# A helical minibinder against the phosphocarrier protein HPr

Target, HPr from Cytobacillus praedii: MVEKDYRVIDSAGIHARPASLLVQVANQYNCDLDIMFNNRKANLKSIIGVMSLSIPLNSVIKISATGSDEKEAINALSDVILQQELGV

Starting binder, 66 residues: SSEEELKALIRQQLEKIKESGNEEAADLFKRAVVSVLESSGGESVEEVIKSIRLIFRMIMAELANQ

In silico complex, binder last:
């Protein structure tokens, strides 16, 4: 299992477009992927789950990956988060 | 017009989600459309349509697996 924390810096939080990008990337990997916010957890491969978290600006989120490609998945998701300026 | 085509697409896709009976998914799609439109400054109508189609496909895929 690999975990990584981010502080959300996008002014609209993790809204529809960044959520769809994260879900799209997450679905490229075989490992289990979860996103956690405010003691709530969603499958990062579920657009309904991620959007239902309603993650706002300045949130601290945790992404966890468990499986054979867990490191590759975390690296790919981290690249999207940083390149899209969603979090730090 | 491209604007009318966008409105027709949104209506058609929302109706398909509503036919599933999943009101949570329909509400999420409505929120997603608003979010895309509010964040689309400078984007072409085509880019907006691409974003909305992607979100629709993800929702429909999830509903099919339930």
């Amino acid at each position: 299992m690999v975990e990584k924390d981010y502080r959300v810096i996008d002014s609209a939080g993790i809204h529809a477009r960044p959520a769809s990008l994260l879900v799209q990337v997450a679905n490229q990997y075989n490992c289990d992927l979860d996103i956690m916010f405010n003691n709530r957890k969603a499958n990062l491969k579920s657009i309904i789950g991620v959007m239902s978290l309603s993650i706002p600006l300045n949130s601290v989120i945790k992404i966890s990956a468990t499986g054979s490609d867990e490191k590759e998945a975390i690296n790919a998701l981290s690249d999207v988060i940083l390149q899209q300026e969603l979090g730090v | 017009s491209s604007e009318e085509e966008l409105k027709a697409l949104i209506r058609q896709q929302l109706e398909k989600i509503k036919e599933s009976g999943n009101e949570e998914a329909a509400d999420l799609f409505k929120r997603a459309v608003v979010s895309v439109l509010e964040s689309s400054g400078g984007e072409s109508v085509e880019e907006v349509i691409k974003s909305i189609r992607l979100i629709f496909r993800m929702i429909m895929a999830e509903l099919a697996n339930q």

The site on HPr comprised two stretches, His15 to Gln24 and Ser46 to Ser52. From binder helix 2, Leu28 lay against target Ile48 and Met51, and Ser35 hydrogen-bonded to target His15. In the following loop, binder Glu43 formed a salt bridge with target Arg17. From binder helix 3, Ile55 met target Ala16, Met58 reached target Val23 and Ile47, and Glu62 hydrogen-bonded to target Ser46 and the adjoining backbone.

All structures and effects on binding described here were computed rather than measured. Each variant was made from the current lead, initially the starting binder, and all mutations were in the binder.

## Helix 3 and the flanking contacts

Variant Ser39Gly/Glu62Arg behaved in the prediction as a severely compromised binder. Glu62 had hydrogen-bonded to target Ser46 and the backbone of target Ile47 and Ile48, whereas Ser39 made only glancing contact. Exposed backbone NH groups at the start of a helix suit a carboxylate, so arginine was a plausible culprit, but the variant could not be placed reliably on HPr.

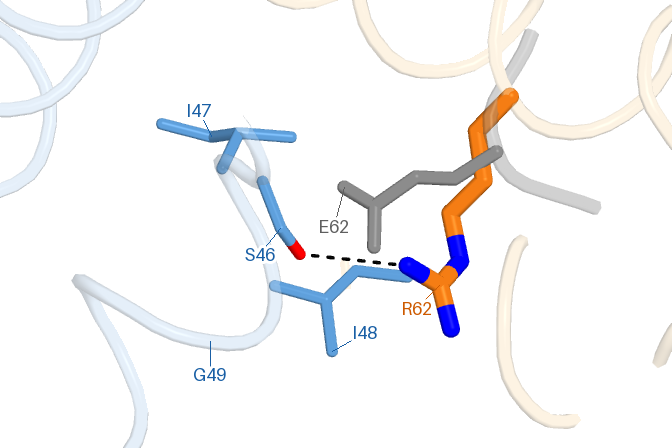
Glu62Arg, with the old side chain in gray, the new one in orange and target Ser46, Ile47, Ile48 and Gly49 in blue. Dashes in these pictures mark polar contacts in a single prediction; the text counts only contacts that most of the models share.

Against the current lead, Arg31Lys/Met58Leu likely won on predicted binding. Leu58 retained methionine's contacts with target Ser20, Val23 and Ile47, while binder Leu54 took up target Gln24. Lys31 lost arginine's hydrogen bond to the target Met51 backbone, and binder Val36 drew away from target Arg17. The less flexible leucine may have fitted the largely nonpolar patch better, although neither mutation was tested alone. Both were carried forward.

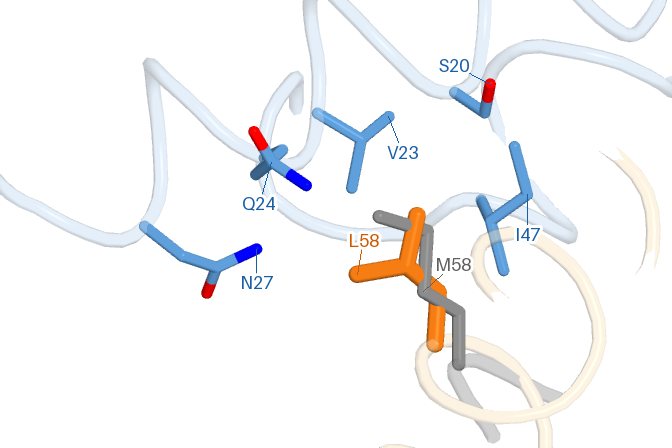
Met58Leu beside target Ser20, Val23, Gln24 and Ile47.

The Leu54Phe/Glu62Gln variant looked, as modeled, like a far worse binder than the current lead. No dependable complex emerged. Glutamine preserved the shape of glutamate but removed its charge beside the target Ile47 and Ile48 backbone, while phenylalanine added bulk where Leu54 had rested on target Ser20 and Gln24. Either could have been responsible.

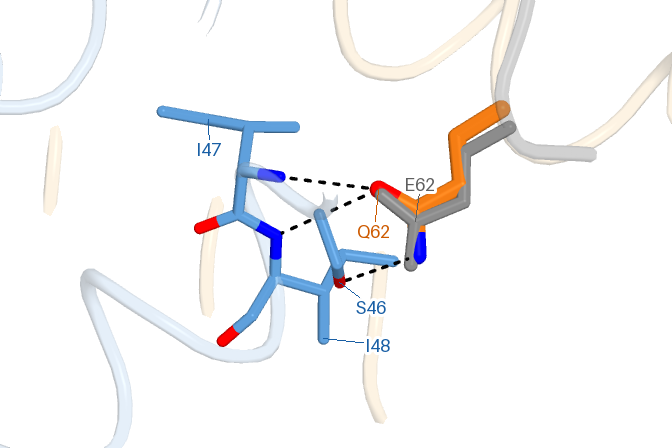
Glu62Gln beside target Ser46, Ile47 and Ile48.

Modeling suggested that Leu54Phe/Leu58Lys greatly loosened binding relative to the current lead. The binder's position became uncertain. Leu58 had covered target Val23 and Ile47, where burying a lysine charge would probably be costly, but Leu54Phe, shared with the previous variant, also remained a suspect.

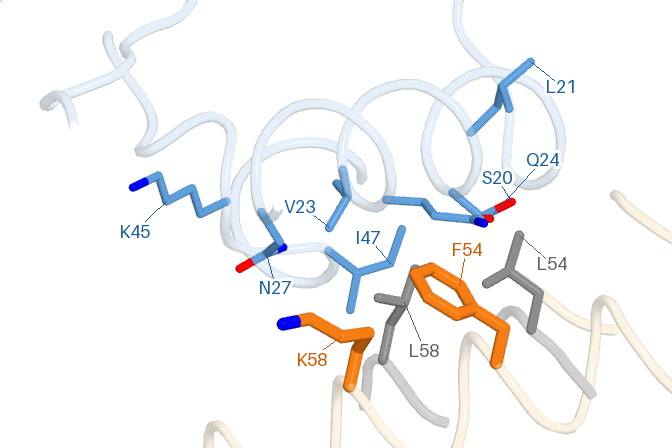
Leu58Lys and Leu54Phe near target Ser20, Val23, Gln24 and Ile47.

## Around target Ser46, Ile47 and Ile48

Under Ser39Thr/Glu62Asp, the interface was predicted to become stronger. Asp62 kept the hydrogen bonds to target Ser46 and the Ile47 and Ile48 backbone, and binder Ile59 now touched target Ile47. Thr39 settled against target His15 and bonded through its own backbone to target Arg17. The shorter acid may have drawn helix 3 closer, while threonine may have improved packing at the other edge. Both mutations entered the lead.

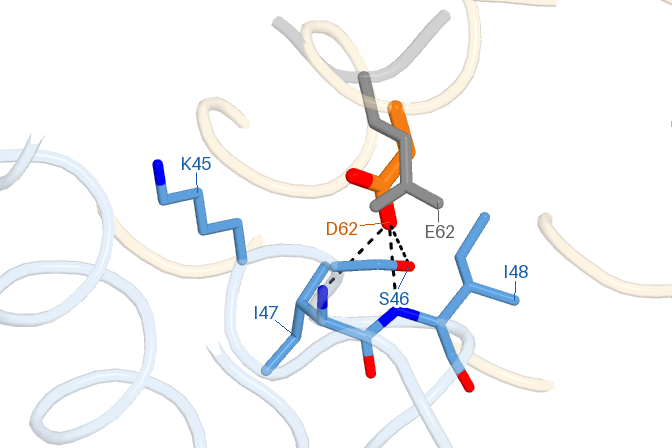
Glu62Asp beside target Lys45, Ser46, Ile47 and Ile48.

Variant Thr39Ile/Asp62Trp behaved as a badly compromised binder in the model, with no reliable placement on HPr. Isoleucine removed a hydroxyl near target His15, and tryptophan put a large ring where a small carboxylate had accepted hydrogen bonds from the target backbone. The latter seemed the harder change to accommodate.

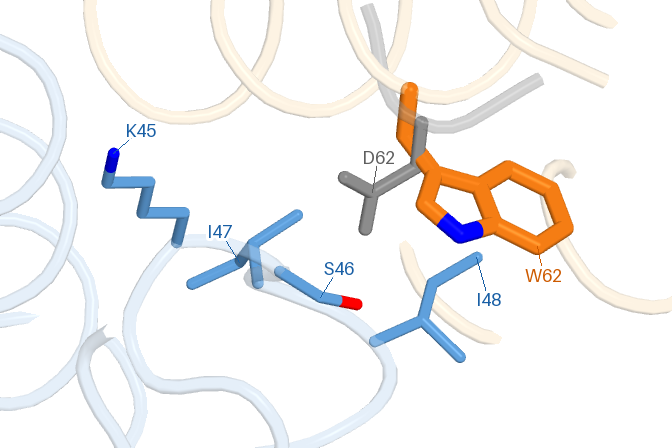
Asp62Trp with target Lys45 through Ile48.

Against the current lead, Ile59Lys/Asp62Leu likely lost heavily on predicted binding. The new contacts could not be established, but both mutations reversed the local chemistry. Lysine brought charge where Ile59 had met nonpolar target Ile47, and the leucine side chain offered no hydrogen-bond partner for target Ser46 or the neighboring backbone.

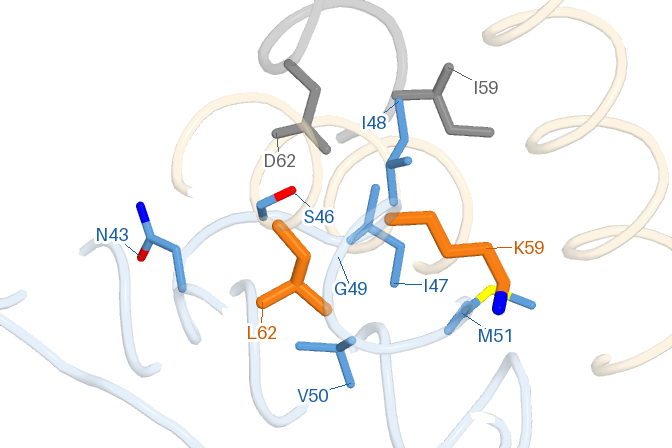
Asp62Leu and Ile59Lys, laid onto the earlier design's pose, near target Ser46, Ile47, Ile48 and Met51.

The Leu28Glu/Leu58Ile variant looked like a much worse binder in the prediction and found no well-defined position. Leu28 had lain on target Ile48 and Met51, a hydrophobic surface that would presumably repay little of the cost of stripping water from glutamate. Any effect of the altered branching at binder position 58 could not be separated out.

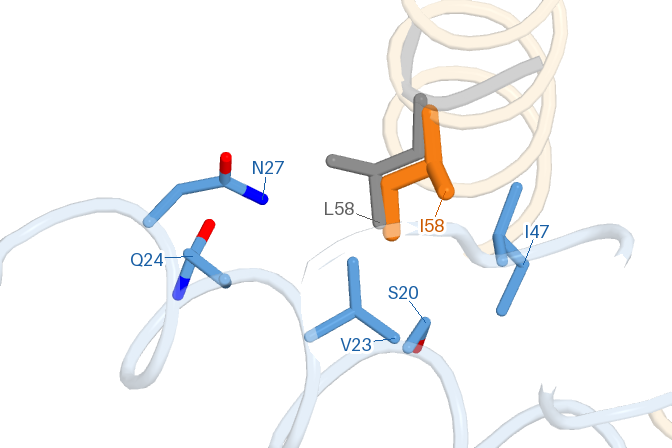
Leu58Ile, laid onto the earlier design's pose, near target Ser20, Val23, Gln24 and Ile47.

The modeled complex suggested that Ala25Gly/Ile55Glu loosened binding sharply. Glu55 still touched target Ala16 and added a hydrogen bond to target Ser20, and binder Glu24 and Ser35 also gained contacts. However, binder Ala32 lost target Met51, and binder Ile59 lost target Ile47. A partly buried charge, or a helix destabilized by glycine, may have outweighed the gains.

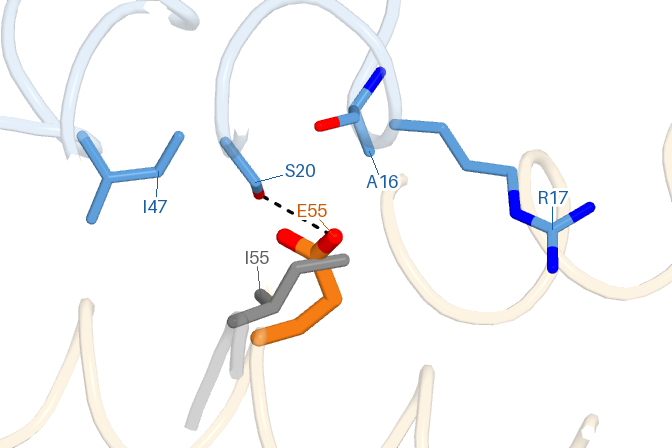
Ile55Glu among target Ala16, Arg17, Ser20 and Ile47.

## The edge facing target His15 and Arg17

Under Ser35Ala/Ser40Asp, the interface was expected to become weaker. Ser35 had grazed target His15 and Ala16, whereas alanine grazed only the latter. Asp40, like the serine before it, scarcely reached target Arg17 and formed no salt bridge despite its complementary charge. These small contact changes did not explain the loss.

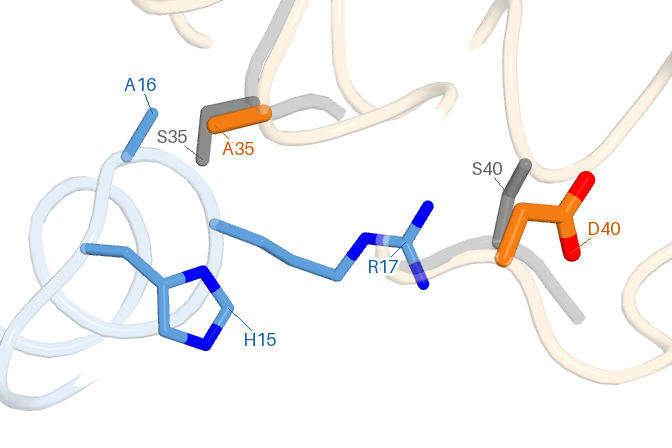
Ser35Ala and Ser40Asp near target His15, Ala16 and Arg17.

Variant Ser40Glu/Leu58Ile behaved computationally as a severely compromised binder and gave no trustworthy complex. Ser40 had been at the fringe of target Arg17, while Leu58 had sat on target Ser20, Val23 and Ile47. Both an acid at position 40 and Ile58 had appeared in earlier losses, and the contacts did not show which mattered here.

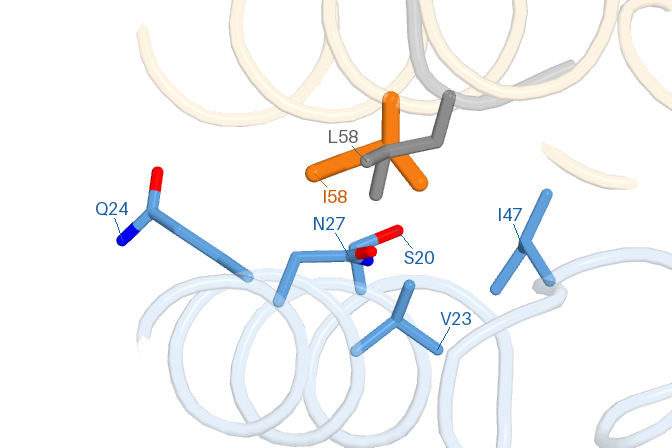
Leu58Ile beside target Ser20, Val23, Gln24 and Ile47.

Against the current lead, Ser35Phe/Glu43Asn likely lost by a wide margin on predicted binding. Phe35 gained packing against target Ala12 and His15, but Asn43 gave up the salt bridge to target Arg17. Binder Thr39 and Ala32 also lost their packing on target His15 and Met51, respectively. The missing charge pair, displacement by the ring, or both may have been to blame.

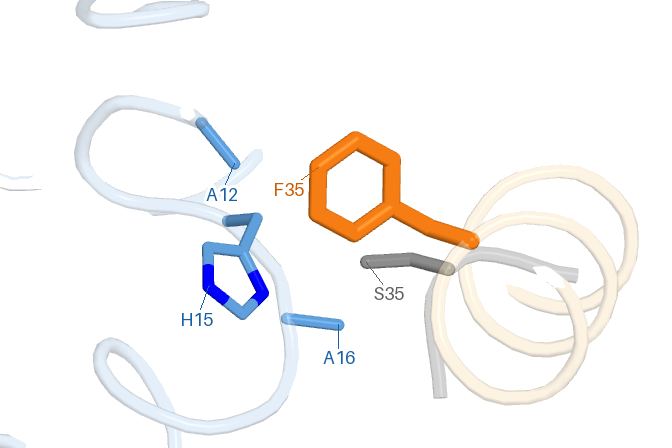
Ser35Phe beside target Ala12, His15 and Ala16.

The Glu43Asp/Asp62Leu variant looked, in the model, like a far poorer binder, and its placement was unresolved. Asp43 kept the charge that had paired with target Arg17 but shortened its reach. Leu62 again removed the carboxylate facing target Ser46, which seemed the likelier cause, since every variant so far without it had fared very poorly.

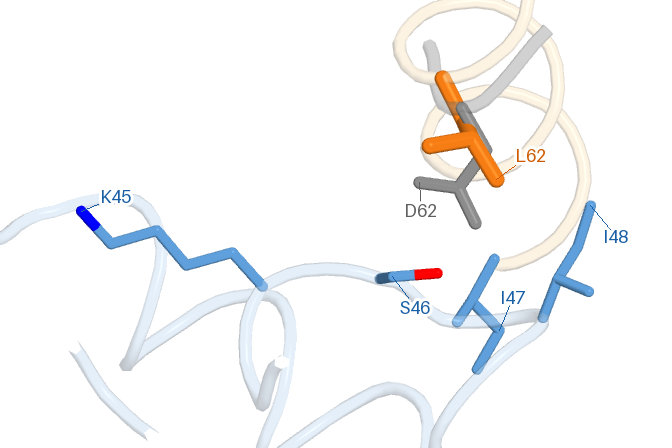
Asp62Leu with target Lys45 through Ile48.

## The contact faces of helices 2 and 3

The modeled complex suggested that Leu28Val/Val36Ile tightened binding. Val28 kept contact with target Ile48 and Met51. Where Val36 had only brushed target Ala16 and Arg17, Ile36 packed against both and bonded to the arginine through its own backbone. Binder Lys31 now engaged target Met51 and Ser54, and binder Glu24 reached target Ile48, although binder Ala32 left target Met51. Trimming one side chain and enlarging another may have seated helix 2 more evenly. The pair was carried forward.

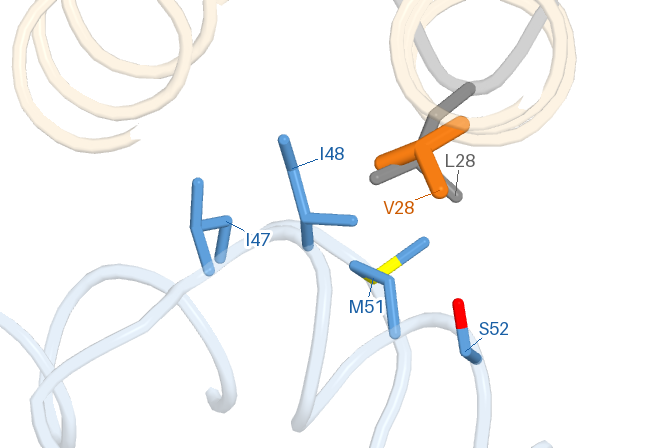
Leu28Val beside target Ile47, Ile48, Met51 and Ser52.

Under Lys31Pro/Glu43Ser, the interface was predicted to become much weaker. Pro31 lost lysine's hydrogen bonds to target Ser54 and the target Met51 backbone, and may have distorted helix 2. Ser43 could not sustain the salt bridge to target Arg17, which also lost its hydrogen bonds with binder Ile36 and Thr39.

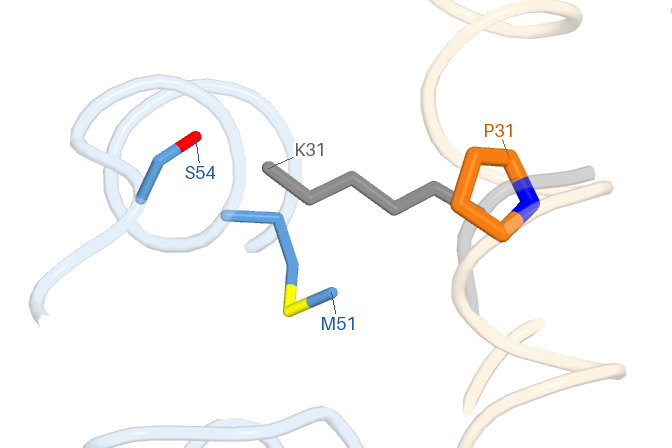
Lys31Pro near target Met51 and Ser54.

Variant Leu54Lys/Leu58Ile behaved in the prediction as roughly equivalent to the current lead. Lys54 exchanged packing on target Ser20 and Gln24 for a hydrogen bond to the glutamine, a reasonable trade on a polar surface. Ile58 lost target Val23 but kept target Ser20, Gln24 and Ile47. Isoleucine was thus tolerated here, which cautioned against blaming it alone for earlier losses. The lead was unchanged.

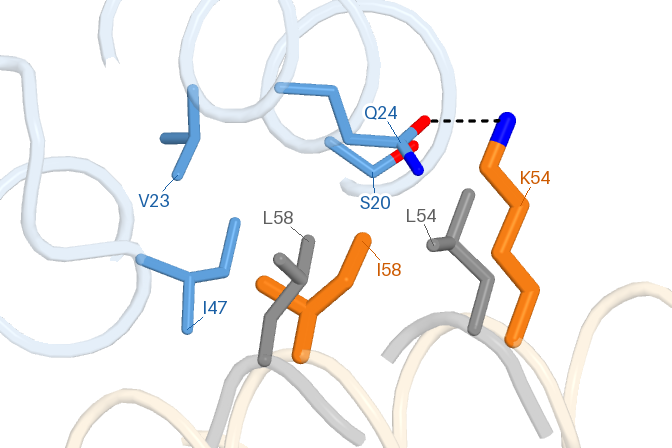
Leu58Ile and Leu54Lys beside target Ser20, Val23, Gln24 and Ile47.

Against the current lead, Ser35Tyr/Leu54Val likely lost on predicted binding. Tyr35 lay against target Ala12 and His15 but sacrificed the hydrogen bond that Ser35 made in this lead to the target Ala16 backbone. The shorter Val54 hardly reached target Ser20 and Gln24, and binder Ile55 lost target Ile47. The aromatic contact apparently did not compensate.

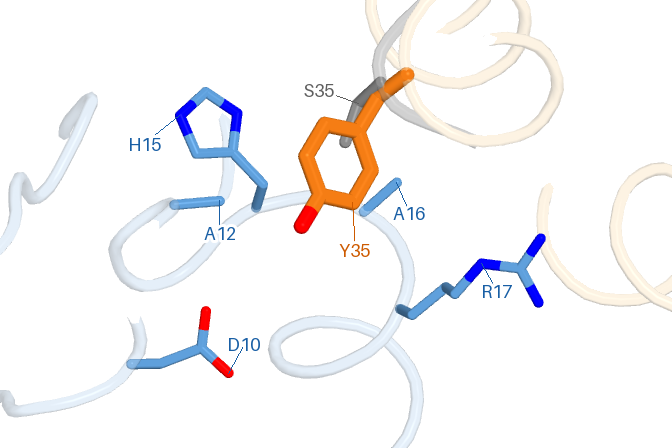
Ser35Tyr near target Ala12, His15, Ala16 and Arg17.

The Val28Ile/Ile36Arg variant looked like a worse binder in the model. Ile28 preserved the contacts with target Ile48 and Met51, but Arg36 lost target Ala16 and set a positive charge close to target Arg17. Repulsion may explain why binder Thr39 no longer bonded to that arginine and binder Ile55 left target Ala16 and Ile47.

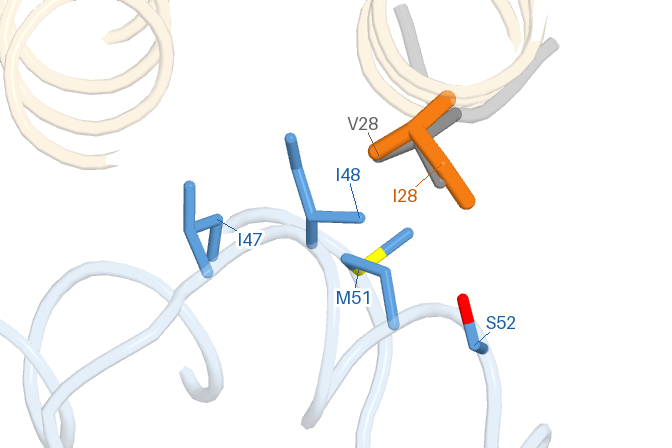
Val28Ile beside target Ile47, Ile48, Met51 and Ser52.

The modeled complex suggested that Ile36Trp/Asp62Ser greatly loosened binding. Trp36 reproduced isoleucine's contacts with target Ala16 and Arg17. Ser62 still bonded to target Ser46 and the Ile47 backbone, but no longer to that of target Ile48, and binder Leu54 and Ile55 both lost packing. A neutral hydroxyl was probably an incomplete substitute for the carboxylate, though tryptophan's bulk may also have shifted the binder.

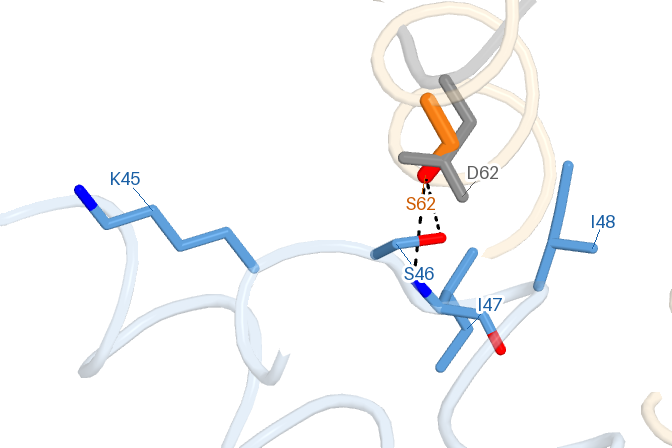
Asp62Ser with target Lys45 through Ile48.

## The assembled interface

The best design carried Leu28Val, Arg31Lys, Val36Ile, Ser39Thr, Met58Leu and Glu62Asp. Its interface was modeled with confidence, and it was predicted to bind far better than the starting binder.

Final sequence: SSEEELKALIRQQLEKIKESGNEEAADVFKKAVVSILETSGGESVEEVIKSIRLIFRLIMADLANQ

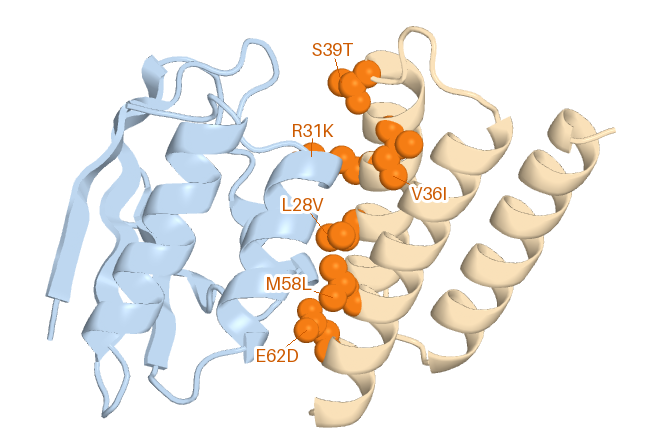
The final complex, with HPr in pale blue, the binder in pale orange and side chains that differ from the start as orange spheres.

The predictions favored a hydrophobic center flanked by two acids. At binder position 62, a carboxylate, aspartate in the best design, engaged target Ser46 and the Ile47 and Ile48 backbone, while binder Glu43 paired with target Arg17. Every variant that removed the former acid or replaced the latter fared far worse, although mutations always came in pairs, so individual roles remained inferences.

Between the acids, the predictions favored moderately sized aliphatic side chains: binder Val28 on target Ile48 and Met51, binder Ile36 on target Ala16 and Arg17, and binder Ile55, Leu58 and Ile59 around target Ile47. At the rim, binder Glu24, Lys31, Ser35 and Thr39 supplied hydrogen bonds, and position 54 accepted leucine or, alongside Ile58, lysine. They disfavored binders with charges at positions 28, 55, 58 or 59, arginine at 36, aromatic rings at 35 or 54, acids at 40, or helix-breaking residues in helix 2.